# Fitting an antibody to a cupin domain

The chemical problem at this site is a mixed surface. Greasy side chains lie among arginines, acids and stretches of loop backbone, so a binder has to cover nonpolar patches without leaving nearby polar groups unpartnered.

The target is a cupin domain-containing protein from Actinomycetes, and the binder is an antibody Fv. Every structure here, and every gain, loss or tie, is a computational estimate rather than a measurement.

Target sequence: MNEELVVRRVVTGVDTSGNASILSDGVVTEVRVLPNIEGWAIATVWQNEDASRVPLHSMTEGTKEVADQRRLPPGGTRFLIWRLPPDSAGENPAGMHETDTVDCVVVLSGQVTLVLGNGDQLELAPGDCLVQGGNLHHWRNKTSEPCVMAVFMVGAHRP

Starting design: VH: EVQLVQSGPEVKKPGASIKVSCRASGYNIMTYYLTWVRQAPGQGLEWMGWILDFFRDTNSAQKFQGRVTMTTDTSTSTAYMEVRSLRSDDTAVYYCARLTTGEDYGIYIDYWGQGTLVTVSS VL: DIVMTQSPLSLPVTLGQPASISCRSSRGVPKVMGNYLLNWFQQRPGQSPRRLIHNASSRASGVPDRFSGSGSRTDFTLKISRVEAEDVGVYYCMQKRRGRLTFGQGTKVEIK

A model of the two together, with the target as the first chain:
Amino acid sequence: MNEELVVRRVVTGVDTSGNASILSDGVVTEVRVLPNIEGWAIATVWQNEDASRVPLHSMTEGTKEVADQRRLPPGGTRFLIWRLPPDSAGENPAGMHETDTVDCVVVLSGQVTLVLGNGDQLELAPGDCLVQGGNLHHWRNKTSEPCVMAVFMVGAHRP
Amino acid sequence: EVQLVQSGPEVKKPGASIKVSCRASGYNIMTYYLTWVRQAPGQGLEWMGWILDFFRDTNSAQKFQGRVTMTTDTSTSTAYMEVRSLRSDDTAVYYCARLTTGEDYGIYIDYWGQGTLVTVSS
Amino acid sequence: DIVMTQSPLSLPVTLGQPASISCRSSRGVPKVMGNYLLNWFQQRPGQSPRRLIHNASSRASGVPDRFSGSGSRTDFTLKISRVEAEDVGVYYCMQKRRGRLTFGQGTKVEIK
Repeated sequence: MNEELVVRRVVTGVDTSGNASILSDGVVTEVRVLPNIEGWAIATVWQNEDASRVPLHSMTEGTKEVADQRRLPPGGTRFLIWRLPPDSAGENPAGMHETDTVDCVVVLSGQVTLVLGNGDQLELAPGDCLVQGGNLHHWRNKTSEPCVMAVFMVGAHRP
Repeated sequence: EVQLVQSGPEVKKPGASIKVSCRASGYNIMTYYLTWVRQAPGQGLEWMGWILDFFRDTNSAQKFQGRVTMTTDTSTSTAYMEVRSLRSDDTAVYYCARLTTGEDYGIYIDYWGQGTLVTVSS
Repeated sequence: DIVMTQSPLSLPVTLGQPASISCRSSRGVPKVMGNYLLNWFQQRPGQSPRRLIHNASSRASGVPDRFSGSGSRTDFTLKISRVEAEDVGVYYCMQKRRGRLTFGQGTKVEIK
């Protein structure tokens, strides 16, 4: 079944007169899929490589540099919607890994299992929140349904 | 069967750039870290960096930051590593290699390319 | 930065005799599921490296049982119980920590 990940994004800020305004209301176009794993998708909602500046204007584009494959620098931000299909659709691509980020995650639908580097496992269900602090971890979906998560990553220093 | 096949040897002058290719078969290059390692003649192995295309995520050893770019082209299943502003001490064999998580959650390199000799001489 | 120190750097051995290579990390090697993330590679003359051991002691498929690894925390050892002519080459330890890979300097094993 071909299920597109469709994410509406609304961006607000100020118009050319400095008045509060809806700057855009549309579907996120920066969506990546894995051809060999049906259902896997990441939508990039917004990204900054540096401290954000306000107000936002109609000329501000928060996803334009997604093609840059550098690590998120300290203080940079990345906002994603991630759909993780059941493990039966294919092996989890990242494996056991870590990033130099603090990741704030909320489960929107389905369930996910988080496996930590020390072997601890925990299940996260809709409404559960995770703050992941740069540790080794592995994402699993042991259910028969996709898990959709909102992920907000903040680039961090690693001493 | 997983294979990593690299581009052939090259001779470059100082100040030029080199782009080494690494064609992957038997797996999806978007979903595994691909690491680059070099070996100067008679010397040991030196890690240069890695890329995980799915998250558009890369990391380079500090020594190479600013002059190494790693990219992928998923339509051809090929990774590229470019070194700019070459110096004679960049003469080395350059390897691509796949990093994986095993069933025991071990993290290791399971496949290496054949290596690409890059000679930088004036 | 992490330093991986191998000892000895050159190891001449008589065929059929044992060989032992030490690898010391300047910081504790990370663990996953109780296993140290320490790898050993063999590089025969003129060839690419190949994996011998991961998780400090788990042999790769096709690696003879004369190769064994052991160790903990910062100190690790690769042993070859009976060196054969095909074992000539350079052996490297490696760890992955905080998104970085670090190799030891290498130990050249040769027949004397």

Numbering is sequential along each chain, not by an antibody convention. Each variant is built on, and compared with, the reference: the best design so far.

## Variant 1

Q: With glutamine in place of heavy-chain Asn59 and tryptophan in place of light-chain Met33, is the prediction stronger binding, weaker binding or no change?

A: Weaker predicted binding. In the reference, Asn59 rests against target Arg71, while Met33 touches target Gly119 and makes a backbone hydrogen bond with target Gly117. The variant yields no reliable bound structure. Tryptophan may be too bulky for that loop, but neither edit can be singled out. Both are dropped.

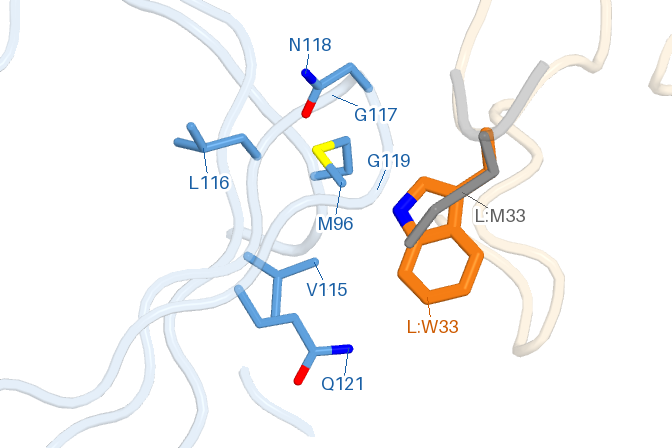
Tryptophan in place of light-chain Met33 near target Gly117 and Gly119, with the old side chain gray, the new one orange and target residues blue. Dashes in these pictures mark polar contacts in a single prediction; only those that persist from model to model count as bonds in the text.

## Variant 2

Q: For tighter binding, is it worth making threonine in place of heavy-chain Asn28 and arginine in place of light-chain Gly99?

A: Likely so; it is predicted to bind better. Thr28, in CDR-H1, keeps the hydrogen bond to target Asn36. In CDR-L3, Gly99 only grazed target Glu98, whereas Arg99 hydrogen-bonds to its backbone and forms a salt bridge with target Asp100. Light-chain Lys96 also pairs with Glu98. Matching these acids plausibly outweighs placing positive charge near target Arg71 and Arg158, though the edits are not tested apart. Both enter the reference.

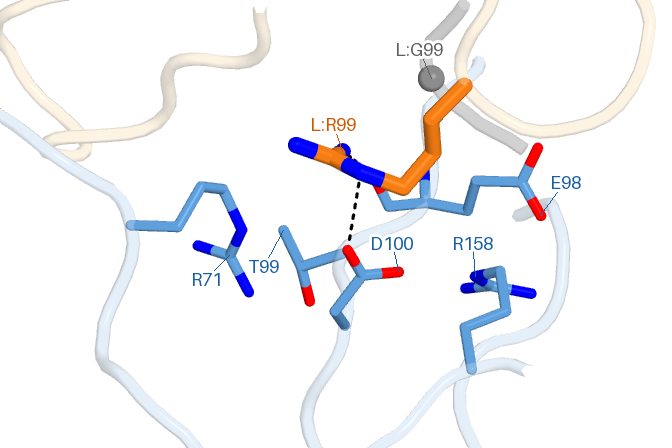
Arginine in place of light-chain Gly99, with target Glu98, Asp100 and Arg158.

## Variant 3

Q: Does tryptophan in place of heavy-chain Arg56 improve binding?

A: Yes, predicted binding goes up. Arg56, in CDR-H2, forms salt bridges with target Glu30 and Glu65 but sits near the like charge of target Arg32. Tryptophan instead lies against target Arg32, Gln69, Arg78 and Leu80, and its backbone bonds to that of target Arg71. A broad, neutral ring probably suits these arginines and the leucine well enough to repay the lost salt bridges. Trp56 is carried forward.

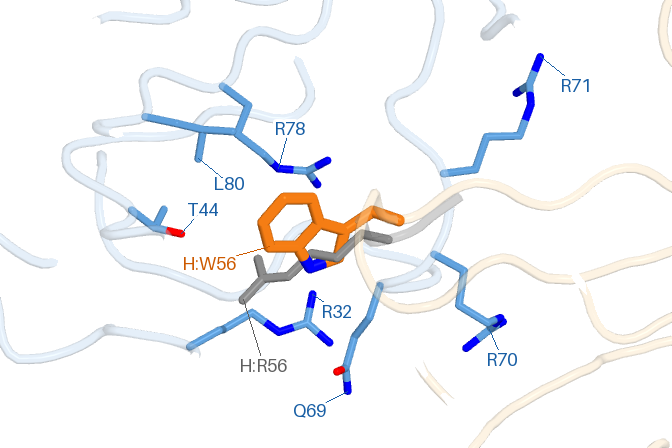
Tryptophan in place of heavy-chain Arg56, with target Arg32, Arg78 and Leu80.

## Variant 4

Q: Do phenylalanine in place of heavy-chain Met30 and leucine in place of heavy-chain Thr58 make a better binder?

A: No, it is predicted to be comparable. Phe30 keeps methionine's contact with target Leu34 and adds target Pro35. Thr58 skims target Arg70 and Arg71, while Leu58 settles against target Gln69. The added contact brings no evident benefit, so the reference stands.

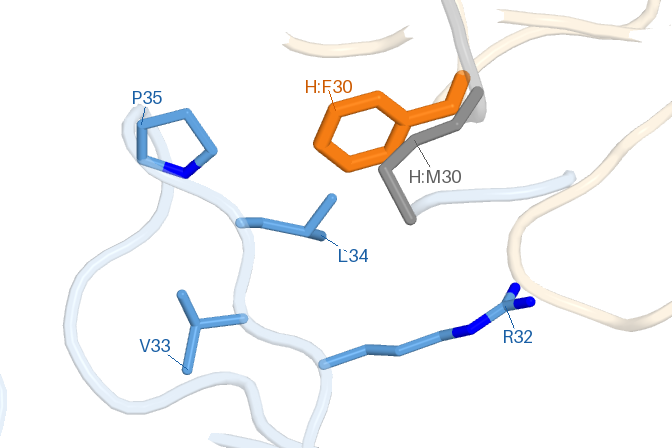
Phenylalanine in place of heavy-chain Met30, beside target Leu34 and Pro35.

## Variant 5

Q: Is serine in place of heavy-chain Thr28 good or bad news for binding?

A: Neutral news, by the prediction. Thr28 touches target Pro35 and hydrogen-bonds to target Asn36. Serine, a methyl group smaller, only brushes target Asn36 and Glu91. The threonine's contacts therefore seem to contribute little at this stage. The reference keeps Thr28.

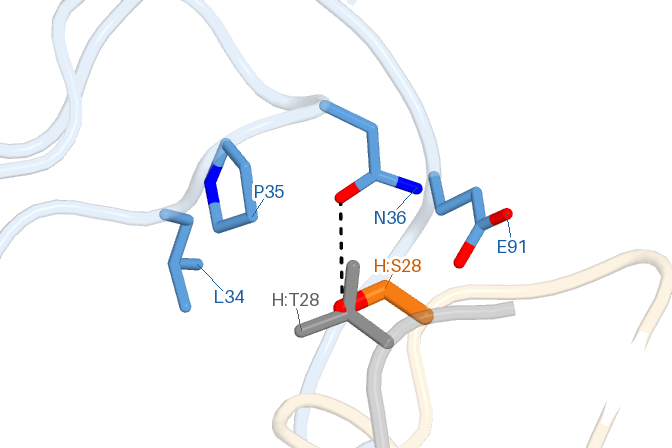
Serine in place of heavy-chain Thr28, near target Pro35, Asn36 and Glu91.

## Variant 6

Q: Do arginine in place of heavy-chain Tyr33 and phenylalanine in place of heavy-chain Leu99 reduce affinity?

A: No, predicted affinity stays about level. Tyrosine's contact with target His97 gives way to a hydrogen bond from arginine to the backbone of target Ala94, possibly an even trade. Neither residue at heavy-chain position 99 makes lasting contact with the target. Neither edit is kept.

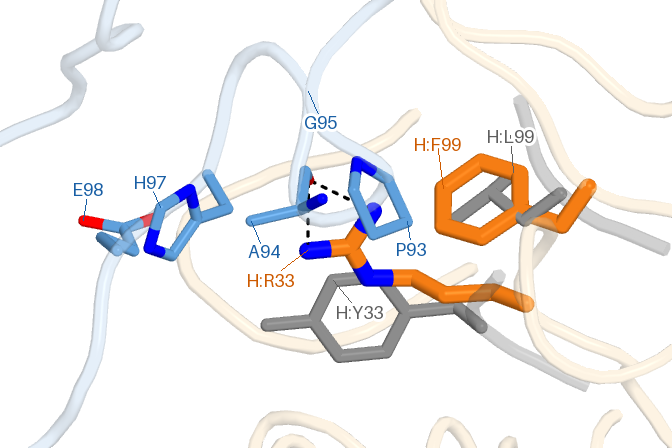
Arginine in place of heavy-chain Tyr33 and phenylalanine in place of heavy-chain Leu99, with target Ala94 and His97.

## Variant 7

Q: Stronger, weaker or unchanged: where does the light chain land with valine in place of Met33 and serine in place of Arg99?

A: Predicted binding is essentially unchanged. Val33 reproduces methionine's contacts with target Gly117 and Gly119. Ser99 gives up the salt bridge to target Asp100, and light-chain Lys96 loses its own to target Glu98. However, serine hydrogen-bonds to target Arg71 and removes the like charge near target Arg158, which may compensate. The reference is retained.

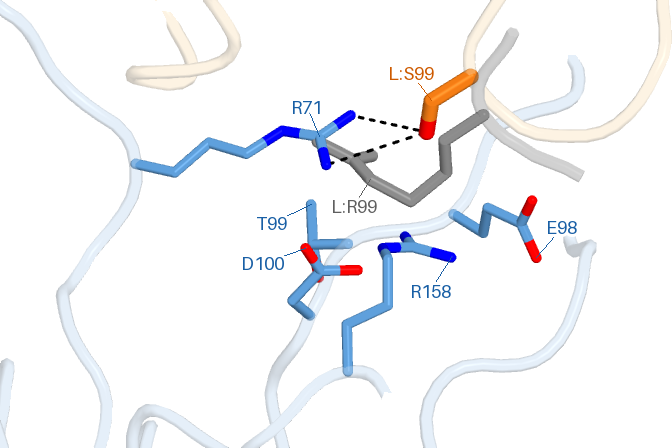
Serine in place of light-chain Arg99, with target Arg71, Asp100 and Arg158.

## Variant 8

Q: Is alanine in place of heavy-chain Thr31, with valine in place of light-chain Met33, worth synthesizing for tighter binding?

A: Very likely; the predicted gain is large. Ala31 still touches target Leu34 and Pro93 and adds a backbone hydrogen bond with target Ala94. Nearby, heavy-chain Phe54 gains target Arg32 and Val33, and heavy-chain Phe55 gains target Pro93. Light-chain Val33 contacts the same residues as methionine did.

The smaller alanine may let the heavy-chain loops seat more closely. That is an inference, since neither edit is tried alone. Both join the reference.

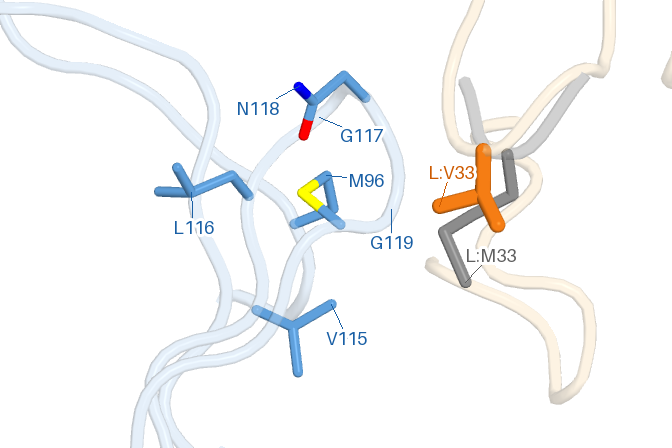
Valine in place of light-chain Met33, near target Gly117 and Gly119.

## Variant 9

Q: Does binding improve with arginine in place of heavy-chain Tyr32 and alanine in place of heavy-chain Ile107?

A: No, it is predicted to bind worse. Tyr32 leans on and hydrogen-bonds to target Glu91, and arginine turns this into a salt bridge. In CDR-H3, alanine loses isoleucine's contact with target Met96. The backbone bond between heavy-chain Ala31 and target Ala94 also disappears. The new charge pair apparently cannot make up for the poorer fit, and both edits are discarded.

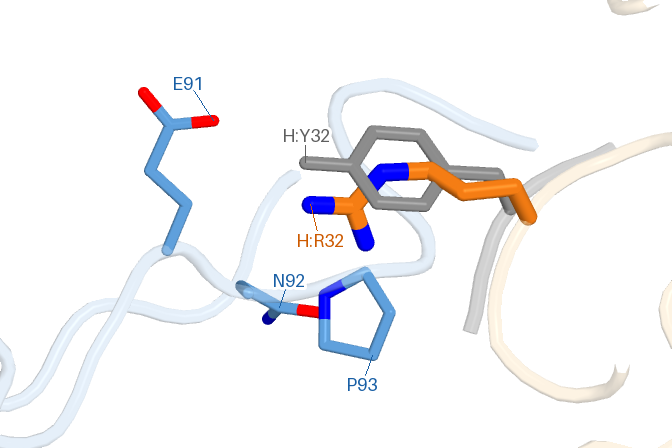
Arginine in place of heavy-chain Tyr32, beside target Glu91.

## Variant 10

Q: Is the variant with isoleucine in place of heavy-chain Thr58 the better binder?

A: No, the two are predicted to be comparable. Threonine makes only glancing contact with target Arg70 and Arg71, and isoleucine does likewise while also grazing target Gln69. As with leucine earlier, a greasier side chain seems to find little to grip on this polar stretch. Thr58 stays.

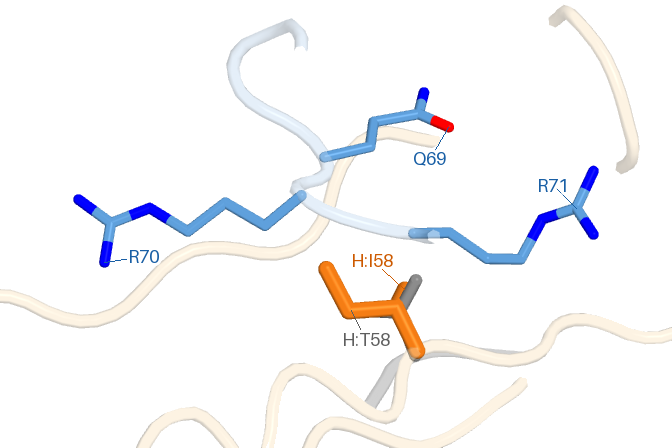
Isoleucine in place of heavy-chain Thr58, near target Gln69, Arg70 and Arg71.

## Variant 11

Q: What is the news for binding with leucine in place of heavy-chain Tyr33 and proline in place of heavy-chain Phe54?

A: Bad news: predicted binding suffers. Leu33 loses tyrosine's contact with target His97. Phe54 spans target Arg32, Val33, Leu34, Trp40, Ile42 and Pro93, with a backbone hydrogen bond to Arg32. Proline, lacking both the aromatic ring and a backbone NH, retains only Trp40. Uncovering this largely nonpolar patch is the likelier cause, though Leu33 may contribute. The reference stands.

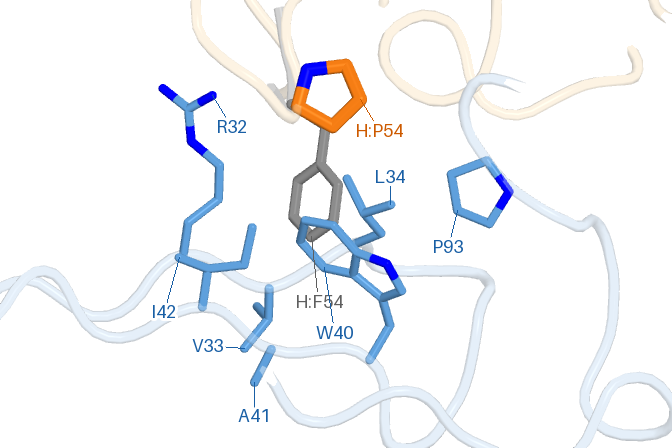
Proline in place of heavy-chain Phe54, with target Leu34, Trp40 and Ile42.

## Variant 12

Q: Do phenylalanine in place of heavy-chain Leu52 and histidine in place of heavy-chain Tyr105 lower affinity?

A: Yes, they lower predicted affinity. Tyr105, in CDR-H3, touches target Met96, Val115 and His138 and hydrogen-bonds to target Arg140. The shorter histidine keeps only Met96. Phe52 meets target Ala94 as leucine did, but heavy-chain Phe55 loses target Pro93 and Ala94. Either shorter reach at 105 or crowding at 52 could be responsible. Neither edit is kept.

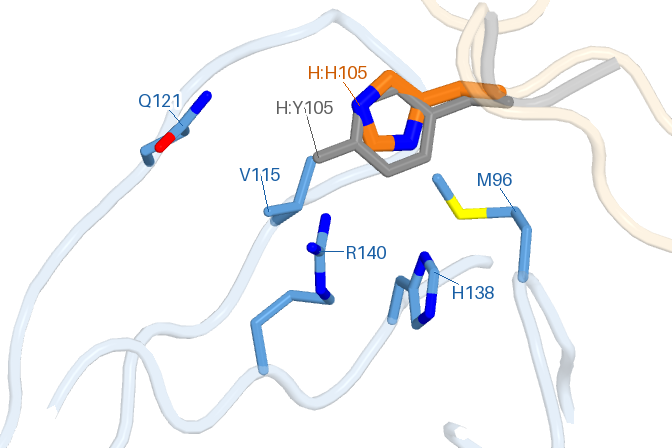
Histidine in place of heavy-chain Tyr105, with target Met96, His138 and Arg140.

## Variant 13

Q: Does histidine in place of heavy-chain Tyr32, with methionine in place of heavy-chain Leu52, count as stronger, weaker or no change?

A: No real change in predicted binding. Histidine preserves the hydrogen bond to target Glu91, while the flexible methionine keeps target Ala94 and adds target Pro93. Each seems to do much the same job as the residue it replaces. The reference remains.

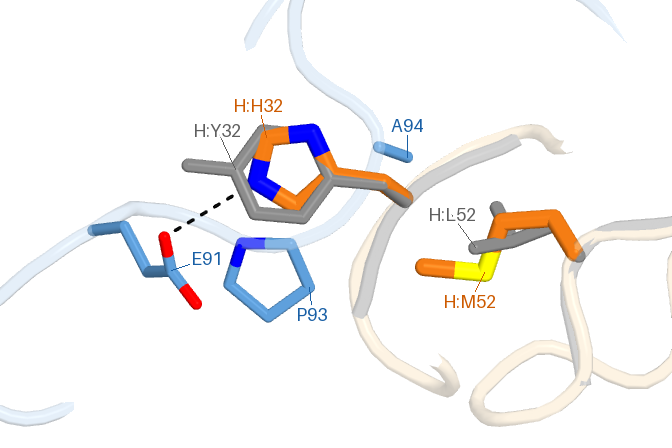
Methionine in place of heavy-chain Leu52 and histidine in place of heavy-chain Tyr32, with target Glu91, Pro93 and Ala94.

## Variant 14

Q: If tighter binding is the goal, is proline in place of heavy-chain Thr28 worth making?

A: No, it is expected to bind worse. In this reference, Thr28 hydrogen-bonds to target Glu91 and the backbone of target Pro35. Proline merely rests against target Asn36, and heavy-chain Thr74 loses contact with Pro35. Serine shed contacts here without penalty in an earlier reference, so proline's rigid backbone may matter as much as the missing hydroxyl. Thr28 stays.

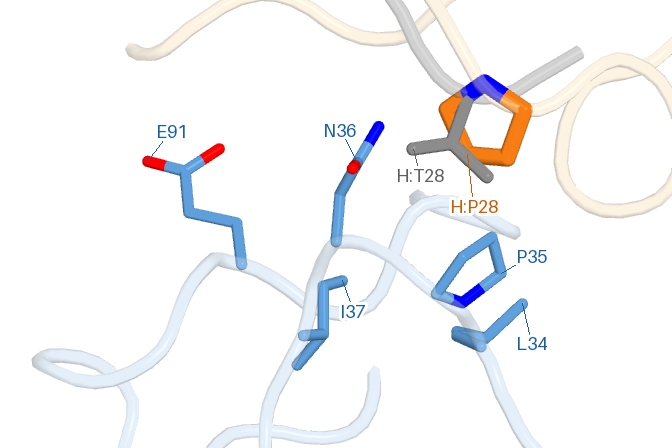
Proline in place of heavy-chain Thr28, near target Pro35, Asn36 and Glu91.

## Variant 15

Q: Do isoleucine in place of heavy-chain Phe55 and phenylalanine in place of heavy-chain Ile107 strengthen binding?

A: No, predicted binding falls. Phe55 nestles against target Ile42, Trp82, Pro93 and Ala94, whereas isoleucine makes only faint contacts. Phe107 loses target Met96, and heavy-chain Ala31 loses its bond to target Ala94, both echoing variant 9. Shape seems to count for more than greasiness, although the blame cannot be divided. Both edits are dropped.

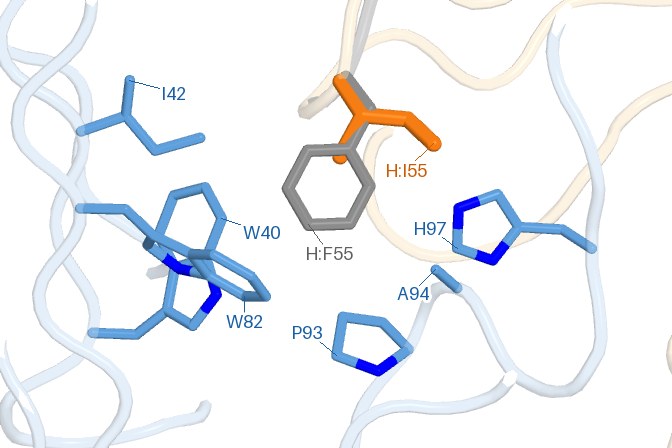
Isoleucine in place of heavy-chain Phe55, with target Ile42, Trp82 and Pro93.

## Variant 16

Q: Do glutamate in place of heavy-chain Leu52 and isoleucine in place of heavy-chain Phe55 give the better binder?

A: No, predicted binding is comparable. Glu52 keeps leucine's contact with target Ala94. Ile55 gives up target Ile42 and Pro93 but this time sits against target Trp82, Ala94 and His97. Heavy-chain Asp53 loses its salt bridge to target Arg32, at no evident net cost. Tolerance of Ile55 here points toward Phe107 as the trouble in variant 15, unless Glu52 compensates. The reference is unchanged.

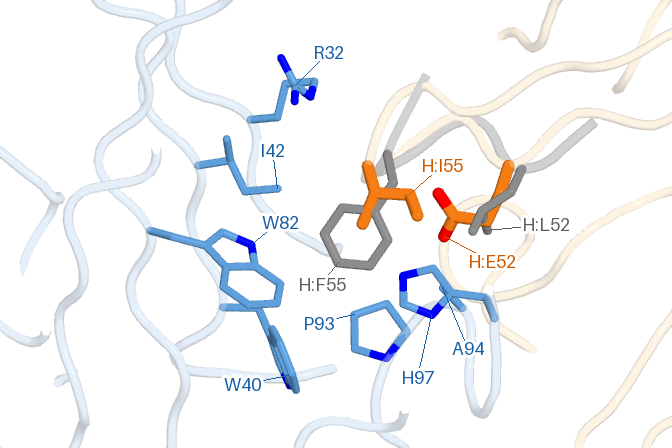
Isoleucine in place of heavy-chain Phe55 and glutamate in place of heavy-chain Leu52, with target Trp82, Ala94 and His97.

## The resulting design

The best design is variant 8, predicted to bind far better than the start and with a confidently modelled interface. It carries heavy-chain Thr28, Ala31 and Trp56, and light-chain Val33 and Arg99.

Final design: VH: EVQLVQSGPEVKKPGASIKVSCRASGYTIMAYYLTWVRQAPGQGLEWMGWILDFFWDTNSAQKFQGRVTMTTDTSTSTAYMEVRSLRSDDTAVYYCARLTTGEDYGIYIDYWGQGTLVTVSS VL: DIVMTQSPLSLPVTLGQPASISCRSSRGVPKVVGNYLLNWFQQRPGQSPRRLIHNASSRASGVPDRFSGSGSRTDFTLKISRVEAEDVGVYYCMQKRRRRLTFGQGTKVEIK

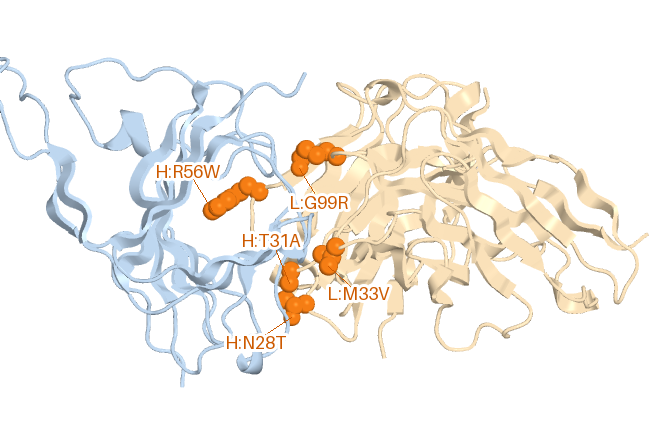
The final complex, with the target pale blue, the binder pale orange and side chains that differ from the start as orange spheres.

## What this target wants

The predictions favor aromatic side chains in CDR-H2: heavy-chain Phe54 over target Leu34, Trp40 and Ile42, and heavy-chain Trp56 against target Arg32, Arg78 and Leu80. Trp56 is the only gain traced to a single edit. Between them, position 55 carries a hydrophobic side chain that reaches target Trp82.

Around target Pro93 to Met96, they favor a close fit: small heavy-chain Ala31 with its backbone bond, and heavy-chain Tyr105 and Ile107 on Met96, with the tyrosine extending to target Arg140. Target Glu91 accepts a hydrogen-bonding ring at heavy-chain 32. Light-chain Val33 preserves the backbone bond to target Gly117, and light-chain Lys96 and Arg99 match target Glu98 and Asp100, although those salt bridges appear replaceable.

Extra bulk at heavy-chain 30 or 58 brings no predicted gain. The predictions disfavor proline at heavy-chain 28 and, less certainly because the edits come in pairs, proline at heavy-chain 54, a shorter ring at 105, resizing Ile107, and tryptophan at light-chain 33.